# An antibody Fv against an ArsR family regulator, one side chain at a time

The surface this antibody covers on its target, an ArsR family transcriptional regulator from Actinomycetota, spans several helices and the neighbouring strands and loops. Charged side chains lie beside hydrophobic ones across the patch.

Target sequence: MSRTLATIECAPASSAQLMSAAEAELLANLLKALADPVRLRLLRLVAESPGTTACGCHLPAALGISQPTLSHHLKKLIDAGLLIREQRGRWAHYRLASTSLDPVQGLLDTCR

Starting Fv: VH: QVQLQQSGPRLVRPSQTLSLTCAISGDSITSDFVSWSWIRQSPSRGLEWLGRTLYDDEWINDYAVSVKSRITVNPDTSRNQFTLQLNSVTPEDTALYYCARFDQDTHAFGIWGQGTLVTVSS VL: QSALTQPASVSGSPGQSITISCTGTSSIGGFLIFVSWYQQHPDKAPKVLLYEVSKRPSGVSSRFSGSKSGNTASLTISGLQAEDQADYHCSSRLFGGLVVFGGGTKLTVL

Backbone model:
């Protein structure tokens, strides 16, 4: 079995505008927040929850992780601006910040 | 009742280091879901966020591009305070300096220090 | 260079409604998500009026309202009062803990 996948190359940007250093830094920070298997699973679970909101009470069991591990990853996603924490009585709820991933989608669309 | 009390010199000579302290009462510098910032204000630039520190299993610092080569924000857990150091100041660094707590639940600055006017001149 | 543009000044008479705009430049693209507004009276620190575009903290009058359309956020003050004369600042949190402010708007009550 020796199939070589075709190399897909983005077109060279001969006359295209260079991404500014400021925009590149913002996108890099967002991508760093996403670059973790637990955080990707967490984000998707929240996004697919009713109203794009998940109760903190259900998340550890759903992900098979401890509460301290969950707390660590939630803090990373909240600091990145991807989730919004809302205290609802005893339990915090986590809502997807809508449009927060649009810049990543825009970058990927450019590379097609 | 979280309060931020600022201190530090009000006159700094060009090329020296501007150093300010923000003491926290009613909260901990290591509290979850907050971060601690320095913001300055001048007539020509308005409000300008300079940088922050926060604790998330380690100290994380982020700085505005305009000052990142000259700025340090240092937390001090034993005194429950954080400092601003801005190196190699010029008269363009003359401003009213604030410390502020950023609340990650609101993504806004809910608590501000009283402000310190720092003049950079010979 | 501010990534957020506000008018330098606005004015209104008591009882009127006024609106202050805050527009993100193209360099911040779609990052105008967590907009906050601050009121600043002379010789005082800024005080948060609105967060997350339109939410009011406890103790802030319902005369203050906010909205966002596309890349422009707006603060509306209805029933203008003399004590509303102040500077108004918009802000947006960006990714990586970075924050930007608008240039500020001086509101004069006539």
């Amino acid at each position: 079995m020796s199939r070589t996948l075709a190399t897909i190359e983005c077109a060279p940007a001969s006359s295209a505008q260079l991404m500014s250093a400021a925009e590149a830094e913002l996108l890099a920070n967002l991508l760093k927040a996403l670059a973790d298997p637990v955080r990707l699973r967490l984000l998707r679970l929240v996004a697919e929850s009713p109203g794009t909101t998940a109760c903190g009470c259900h998340l550890p069991a759903a992900l098979g992780i401890s509460q301290p591990t969950l707390s660590h990853h939630l803090k990373k996603l909240i600091d990145a601006g991807l989730l919004i924490r809302e205290q609802r009585g005893r339990w915090a709820h986590y809502r997807l910040a809508s449009t927060s991933l649009d810049p990543v989608q825009g970058l990927l669309d450019t590379c097609r | 009742q979280v309060q931020l009390q600022q201190s530090g010199p009000r006159l700094v000579r060009p090329s020296q280091t501007l150093s300010l302290t923000c003491a926290i009462s009613g909260d901990s510098i290591t509290s979850d879901f907050v971060s601690w910032s320095w913001i300055r204000q001048s007539p020509s630039r308005g409000l300008e966020w300079l940088g922050r520190t926060l604790y998330d299993d380690e100290w994380i610092n982020d700085y505005a591009v305009s000052v990142k080569s000259r700025i340090t924000v240092n937390p001090d857990t034993s005194r429950n305070q954080f400092t601003l150091q801005l190196n190699s100041v010029t008269p363009e660094d003359t401003a009213l300096y604030y410390c502020a707590r950023f609340d990650q639940d609101t993504h806004a600055f809910g608590i501000w220090g009283q402000g310190t006017l720092v003049t950079v001149s010979s | 260079q501010s990534a957020l543009t506000q008018p330098a000044s606005v004015s209104g008479s008591p009882g009127q409604s006024i609106t202050i705009s805050c527009t993100g430049t193209s360099s911040i693209g779609g990052f105008l998500i967590f907009v906050s507004w601050y009121q600043q009276h002379p010789d005082k620190a800024p005080k948060v009026l609105l967060y997350e575009v339109s939410k009011r903290p406890s103790g802030v009058s319902s005369r203050f309202s906010g909205s966002k359309s596309g890349n422009t956020a707006s603060l509306t003050i209805s029933g203008l009062q003399a004590e509303d004369q102040a500077d108004y600042h918009c802000s947006s949190r960006l990714f990586g803990g970075l924050v930007v402010f608008g240039g500020g708007t001086k509101l004069t009550v006539l």

Numbering runs sequentially along each chain. Antibody residues carry a VH or VL prefix, and residues without one belong to the target. Each step makes one mutation in the incumbent, the best design so far. All structures and binding effects here come from computation, not from measurement.

## Step 1: VH Q104F

What happens when a glutamine in CDR-H3 becomes phenylalanine? The modelled interface improves. VH Gln104 rests against Asp79 and hydrogen-bonds to it, whereas the ring gives up that bond and lies across Lys75, Ile78 and Asp79. Broader nonpolar contact with this helix is a likely reason, although neighbours also shift: VH Asp56, for example, moves its salt bridge from Lys76 to Lys75. The mutation is kept.

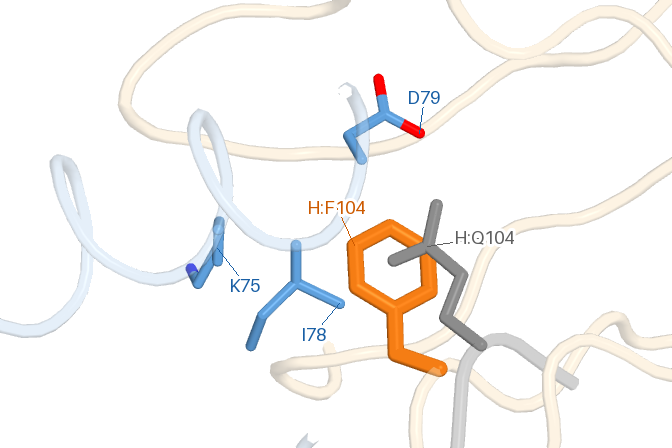
VH Q104F beside Lys75, Ile78 and Asp79, with the old side chain in gray, the new one in orange and target residues in blue. Dashes in these pictures mark polar contacts in a single prediction; the text goes by what most predictions agree on, which may be fewer bonds.

## Step 2: VL R93Y

How does tyrosine compare with arginine in CDR-L3? It is predicted to boost binding. VL Arg93 forms a salt bridge with Asp79 and hydrogen-bonds to its backbone. Tyrosine preserves the backbone bond and the packing, and replaces the salt bridge with a neutral hydrogen bond. Nearby, VH His107 switches from leaning on Ile78 to bonding with its backbone, which may contribute. This variant becomes the incumbent.

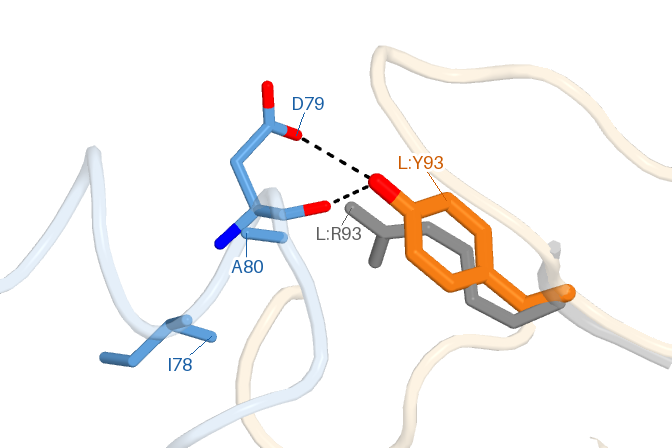
VL R93Y with the target's Ile78, Asp79 and Ala80.

## Step 3: VH H107W

What does tryptophan do in place of that CDR-H3 histidine? It underperforms badly in silico. VH His107 hydrogen-bonds to the Ile78 backbone, but the tryptophan variant yields no reliable bound structure, so its contacts cannot be read. The double ring may simply be too large. Histidine stays.

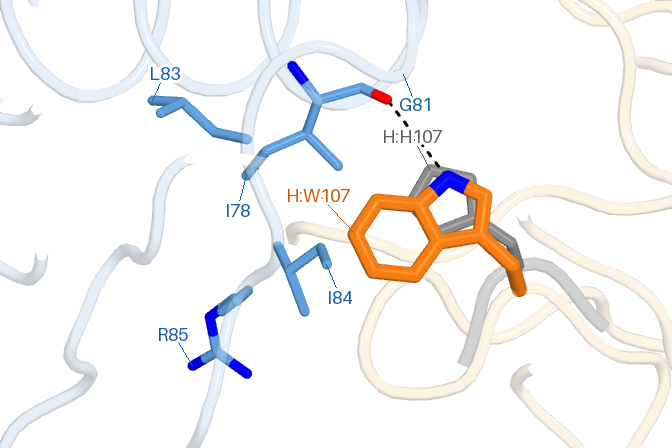
VH H107W near Ile78, Gly81, Leu83, Ile84 and Arg85.

## Step 4: VH F33E

How does the design respond to glutamate replacing a CDR-H1 phenylalanine? The modelled interaction gets much weaker. VH Phe33 nestles against Lys75, Ile78 and Arg85, and with glutamate the Fv cannot be placed with confidence. An acid looks like a natural partner for lysine and arginine, but their long hydrocarbon stems, together with Ile78, probably suit a ring better.

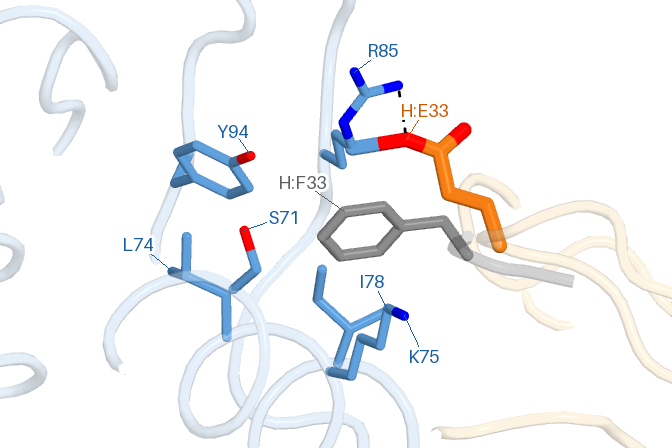
VH F33E among target residues including Lys75, Ile78 and Arg85.

## Step 5: VH H107Y

What if VH His107 becomes tyrosine? The mutation is predicted to be very harmful. Tyrosine retains the hydrogen bond to the Ile78 backbone, adds another to the Leu83 backbone and touches Gly81. Elsewhere, VH Asp56 loses its hold on His72. One reading is that accommodating the longer side chain disturbs the wider fit, at a cost the new contacts cannot repay.

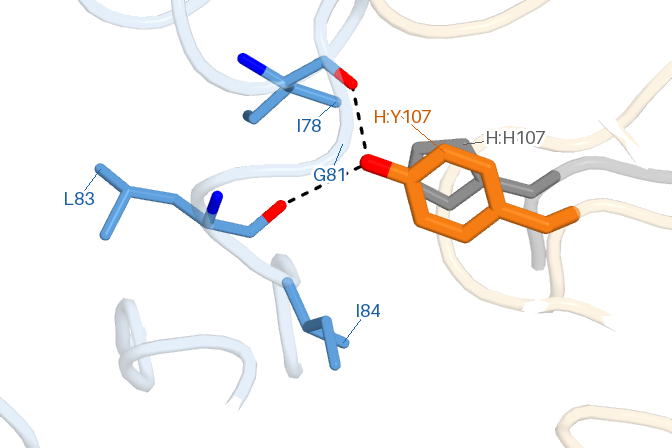
VH H107Y alongside Ile78, Gly81, Leu83 and Ile84.

## Step 6: VH H107F

And phenylalanine at the same position? It is predicted to diminish binding, though less severely. The ring sits against Ile78 and Gly81 but cannot make histidine's hydrogen bond, and VH Asp56 again parts from His72. Taken together, the replacements suggest a site suited to a ring that is both compact and polar, and the incumbent keeps its histidine.

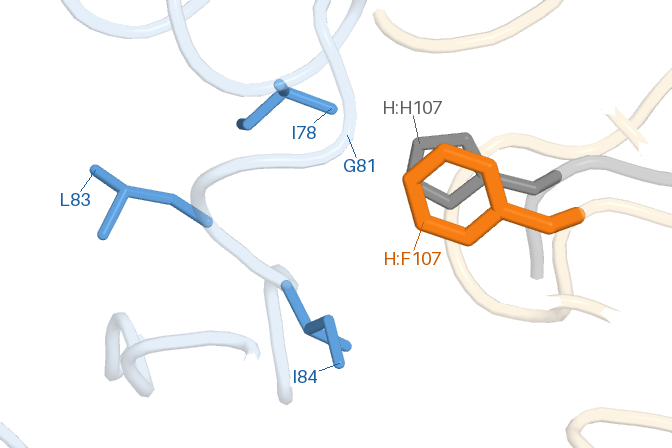
VH H107F alongside Ile78, Gly81, Leu83 and Ile84.

## Step 7: VH F104Y

What does adding a hydroxyl to VH Phe104 do? The modelled interface deteriorates. Tyrosine still covers Ile78 and Asp79 and gains a hydrogen bond to the latter, but it no longer lies against Lys75. The starting glutamine also bonds to Asp79 and also trails phenylalanine, so nonpolar coverage appears to matter more here than a polar link.

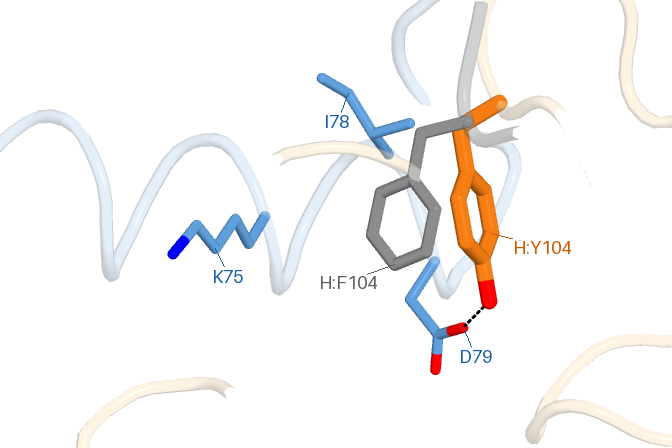
VH F104Y next to Lys75, Ile78 and Asp79.

## Step 8: VH F104R

How does arginine fare in that CDR-H3 position? It underperforms phenylalanine in silico. Although its charge complements Asp79, arginine only grazes Lys75, Ile78 and Asp79, where the ring makes solid contact. VH Asp32 also stops packing against Lys75, and VH Asp56 disengages from His72. A flexible, charged chain seems a poor substitute for a flat hydrophobic face.

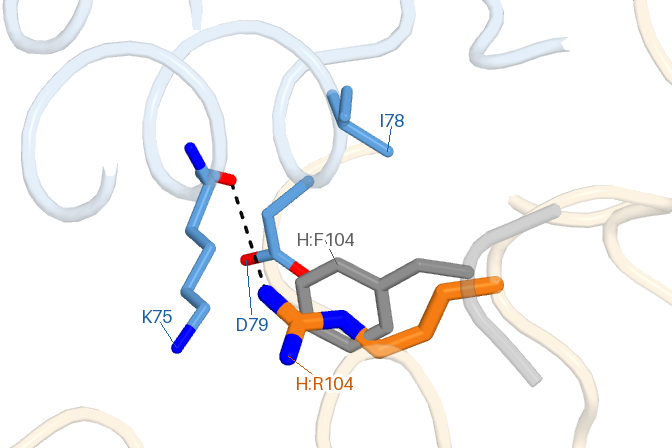
VH F104R next to Lys75, Ile78 and Asp79.

## Step 9: VH D105S

What follows when the adjacent aspartate in CDR-H3 becomes serine? Predicted binding diminishes sharply. VH Asp105 lies against Arg85, on a target strand, and forms a salt bridge with it. Serine is shorter and uncharged, and merely brushes Ile84 and Arg85. Losing reach and charge together probably accounts for the size of the drop.

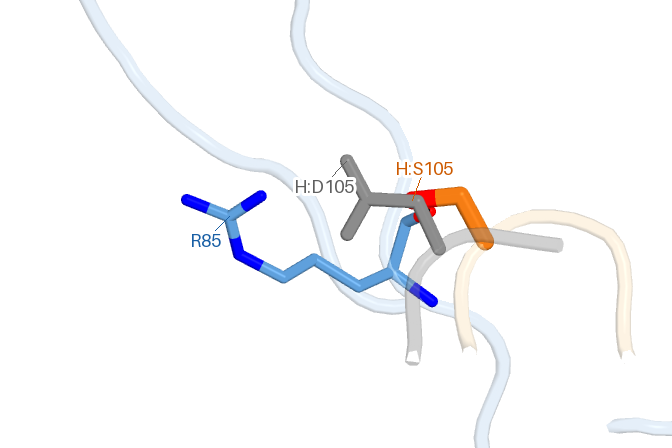
VH D105S with the target's Arg85.

## Step 10: VH F33I

How does isoleucine compare with phenylalanine in CDR-H1? It underperforms by a wide margin in silico. The incumbent's ring meets Lys75, Ile78 and Arg85, while the isoleucine variant gives no trustworthy binding arrangement to inspect. Since glutamate and isoleucine both fare poorly, hydrophobicity alone seems insufficient, and the ring's size or flatness may be what counts.

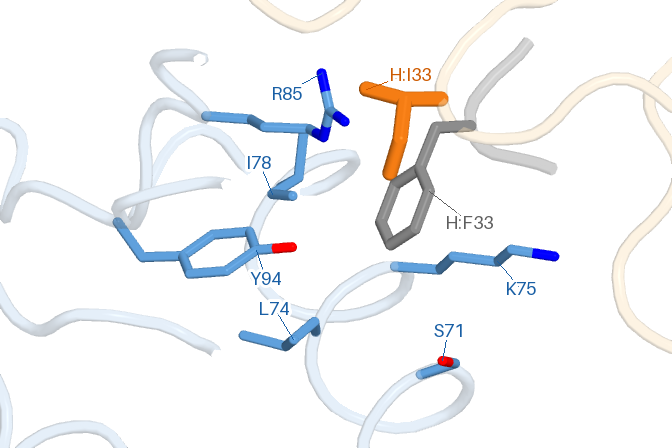
VH F33I among target residues including Lys75, Ile78 and Arg85.

## Step 11: VH D105N

What if VH Asp105 becomes its neutral counterpart, asparagine? The modelled interaction gets weaker. Asparagine stays in contact with Arg85, but a hydrogen bond takes the place of the salt bridge. With the shape nearly unchanged and no other contacts altered, this is the cleanest sign that the negative charge itself contributes.

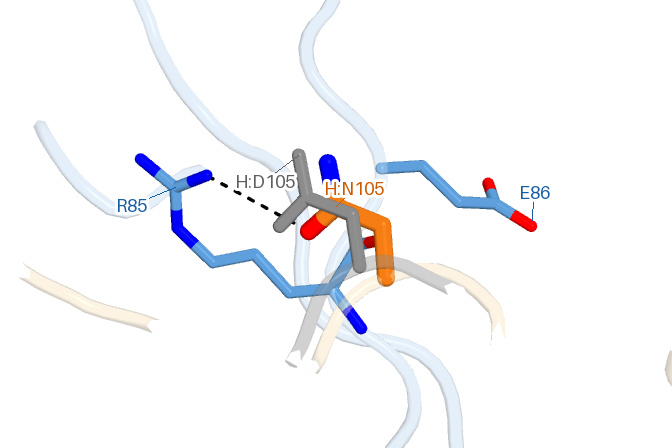
VH D105N beside Arg85 and Glu86.

## Step 12: VH D105Y

And what does tyrosine do there? The modelled interface deteriorates greatly. Like asparagine, it touches Arg85 and hydrogen-bonds to it without a salt bridge. Those similar contacts do not explain the larger penalty, though the series suggests that both the charge and the size of aspartate matter. VH Asp105 remains.

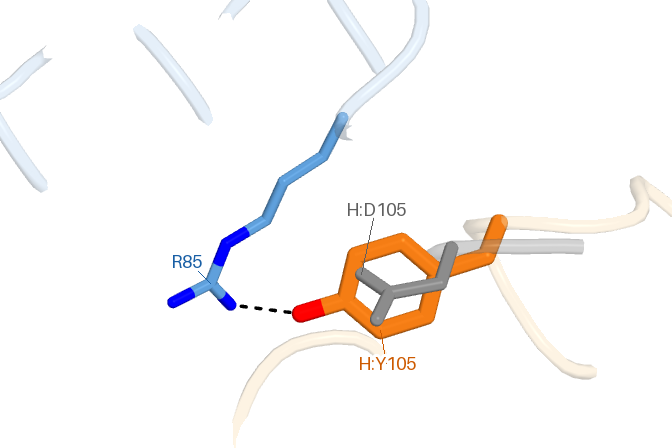
VH D105Y with the target's Arg85.

## Step 13: VL G96E

What comes of turning a CDR-L3 glycine into glutamate? The mutation is predicted to be harmless, with no clear benefit. VL Gly96 makes a backbone-to-backbone hydrogen bond with Asp79, whereas glutamate has only glancing contact with Asn29 and Asp79. The contacts do not show why this exchange comes out even. The incumbent stands, with its glycine.

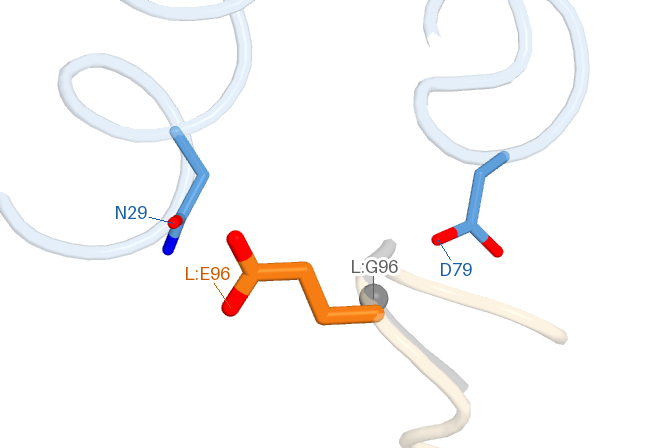
VL G96E near Asn29 and Asp79.

## Step 14: VH R52Y

How does an arginine-to-tyrosine swap play out in CDR-H2? It is predicted to diminish binding severely. VH Arg52 forms a salt bridge with Asp79, and the tyrosine variant produces no dependable model of the complex. The same swap is favored in step 2, but it leaves VH Arg52 as the remaining positive partner of Asp79, which may make this arginine hard to spare.

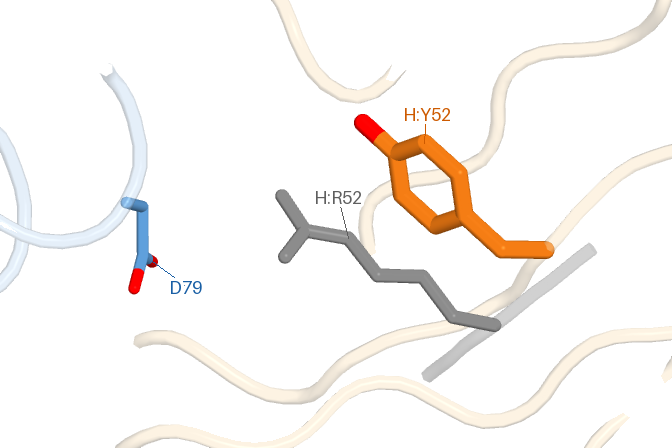
VH R52Y with the target's Asp79.

## Step 15: VH D32R

What is the effect of reversing a charge in CDR-H1? The modelled interaction becomes far weaker. VH Asp32 rests against Lys75 and forms a salt bridge with it. Arginine finds a hydrogen bond to Ser71 but brings its positive charge close to that lysine. Trading attraction for repulsion is the likely cause, and a new bond from the VH Tyr55 backbone to Lys75 does not make up for it.

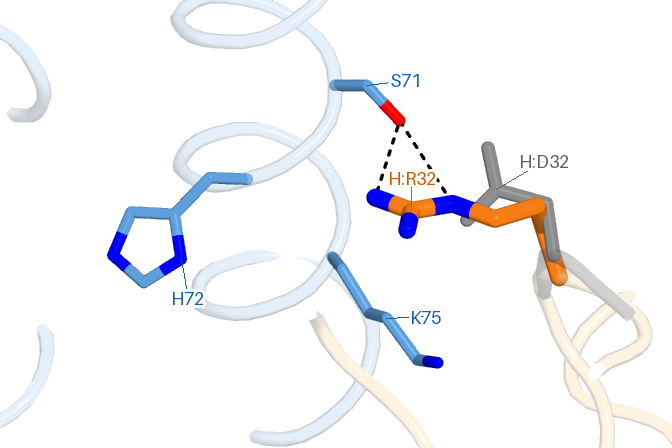
VH D32R beside Ser71, His72 and Lys75.

## Step 16: VL L94K

What happens with lysine in place of a CDR-L3 leucine? The change is predicted to be harmful. VL Leu94 makes hydrophobic contact with Leu26, on a helix near the target's N-terminus. Lysine finds no lasting partner, and VL Phe31 loses touch with Leu26 too. A charged side chain probably breaks up this small nonpolar cluster, and leucine is retained.

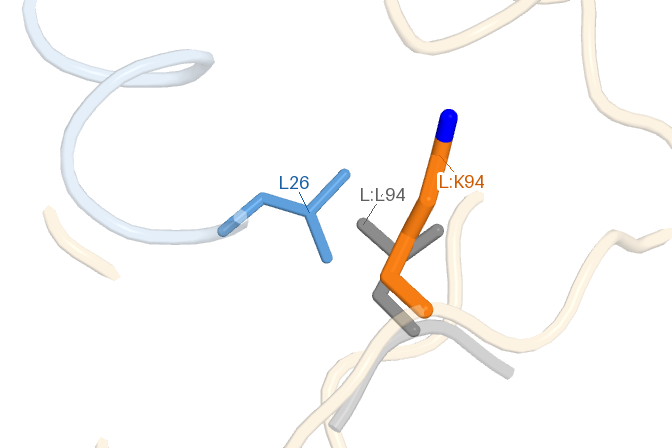
VL L94K with the target's Leu26.

## Step 17: VL F95G

How does the design fare when the next CDR-L3 residue goes from phenylalanine to glycine? It outperforms the incumbent in silico. VL Phe95 lies against Glu25, Leu26 and Asn29. Glycine gives up that packing, but its backbone hydrogen-bonds to Asn29, and VL Phe34 picks up contact with Ala97. Less bulk and a more flexible backbone may let the loop settle more comfortably. The mutation is kept.

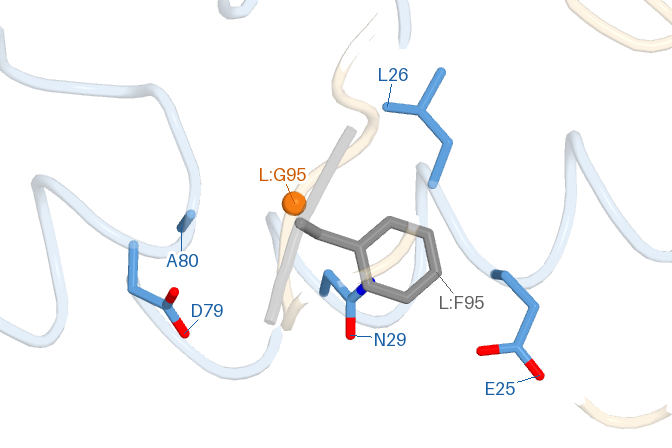
VL F95G near Glu25, Leu26, Asn29, Asp79 and Ala80.

## VH Q104F, VL R93Y and VL F95G together

The best design in the series carries these three mutations and far outperforms the starting Fv in silico. Its interface is predicted with confidence.

Final Fv: VH: QVQLQQSGPRLVRPSQTLSLTCAISGDSITSDFVSWSWIRQSPSRGLEWLGRTLYDDEWINDYAVSVKSRITVNPDTSRNQFTLQLNSVTPEDTALYYCARFDFDTHAFGIWGQGTLVTVSS VL: QSALTQPASVSGSPGQSITISCTGTSSIGGFLIFVSWYQQHPDKAPKVLLYEVSKRPSGVSSRFSGSKSGNTASLTISGLQAEDQADYHCSSYLGGGLVVFGGGTKLTVL

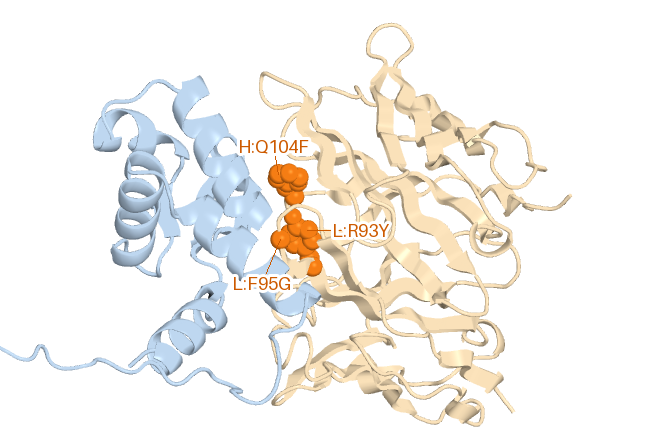
The whole final complex, with the target in pale blue, the Fv in pale orange and the side chains that differ from the start as orange spheres.

## What this target wants from a binder

The predictions favor a binder centered on the target's Lys75, Ile78 and Asp79. Phenylalanine suits VH positions 33 and 104, where it covers the nonpolar parts of that helix. The compact VH His107 bonds to the Ile78 backbone, and VL Tyr93 engages both the side chain and the backbone of Asp79.

Around this core, the models favor matched charges: VH Asp32 with Lys75, VH Arg52 with Asp79 and VH Asp105 with Arg85. Toward the N-terminal helix, they prefer hydrophobic VL Leu94 against Leu26, followed by a glycine whose backbone can reach Asn29.

The changes to avoid, by these predictions, are removing or reversing those charges, enlarging VH His107, replacing the ring of VH Phe33, adding polarity at VH position 104 and putting lysine at VL position 94. An extra hydrogen bond is not enough to recommend a mutation, since tyrosine adds one at either VH position 104 or 107 and the modelled interaction still gets weaker.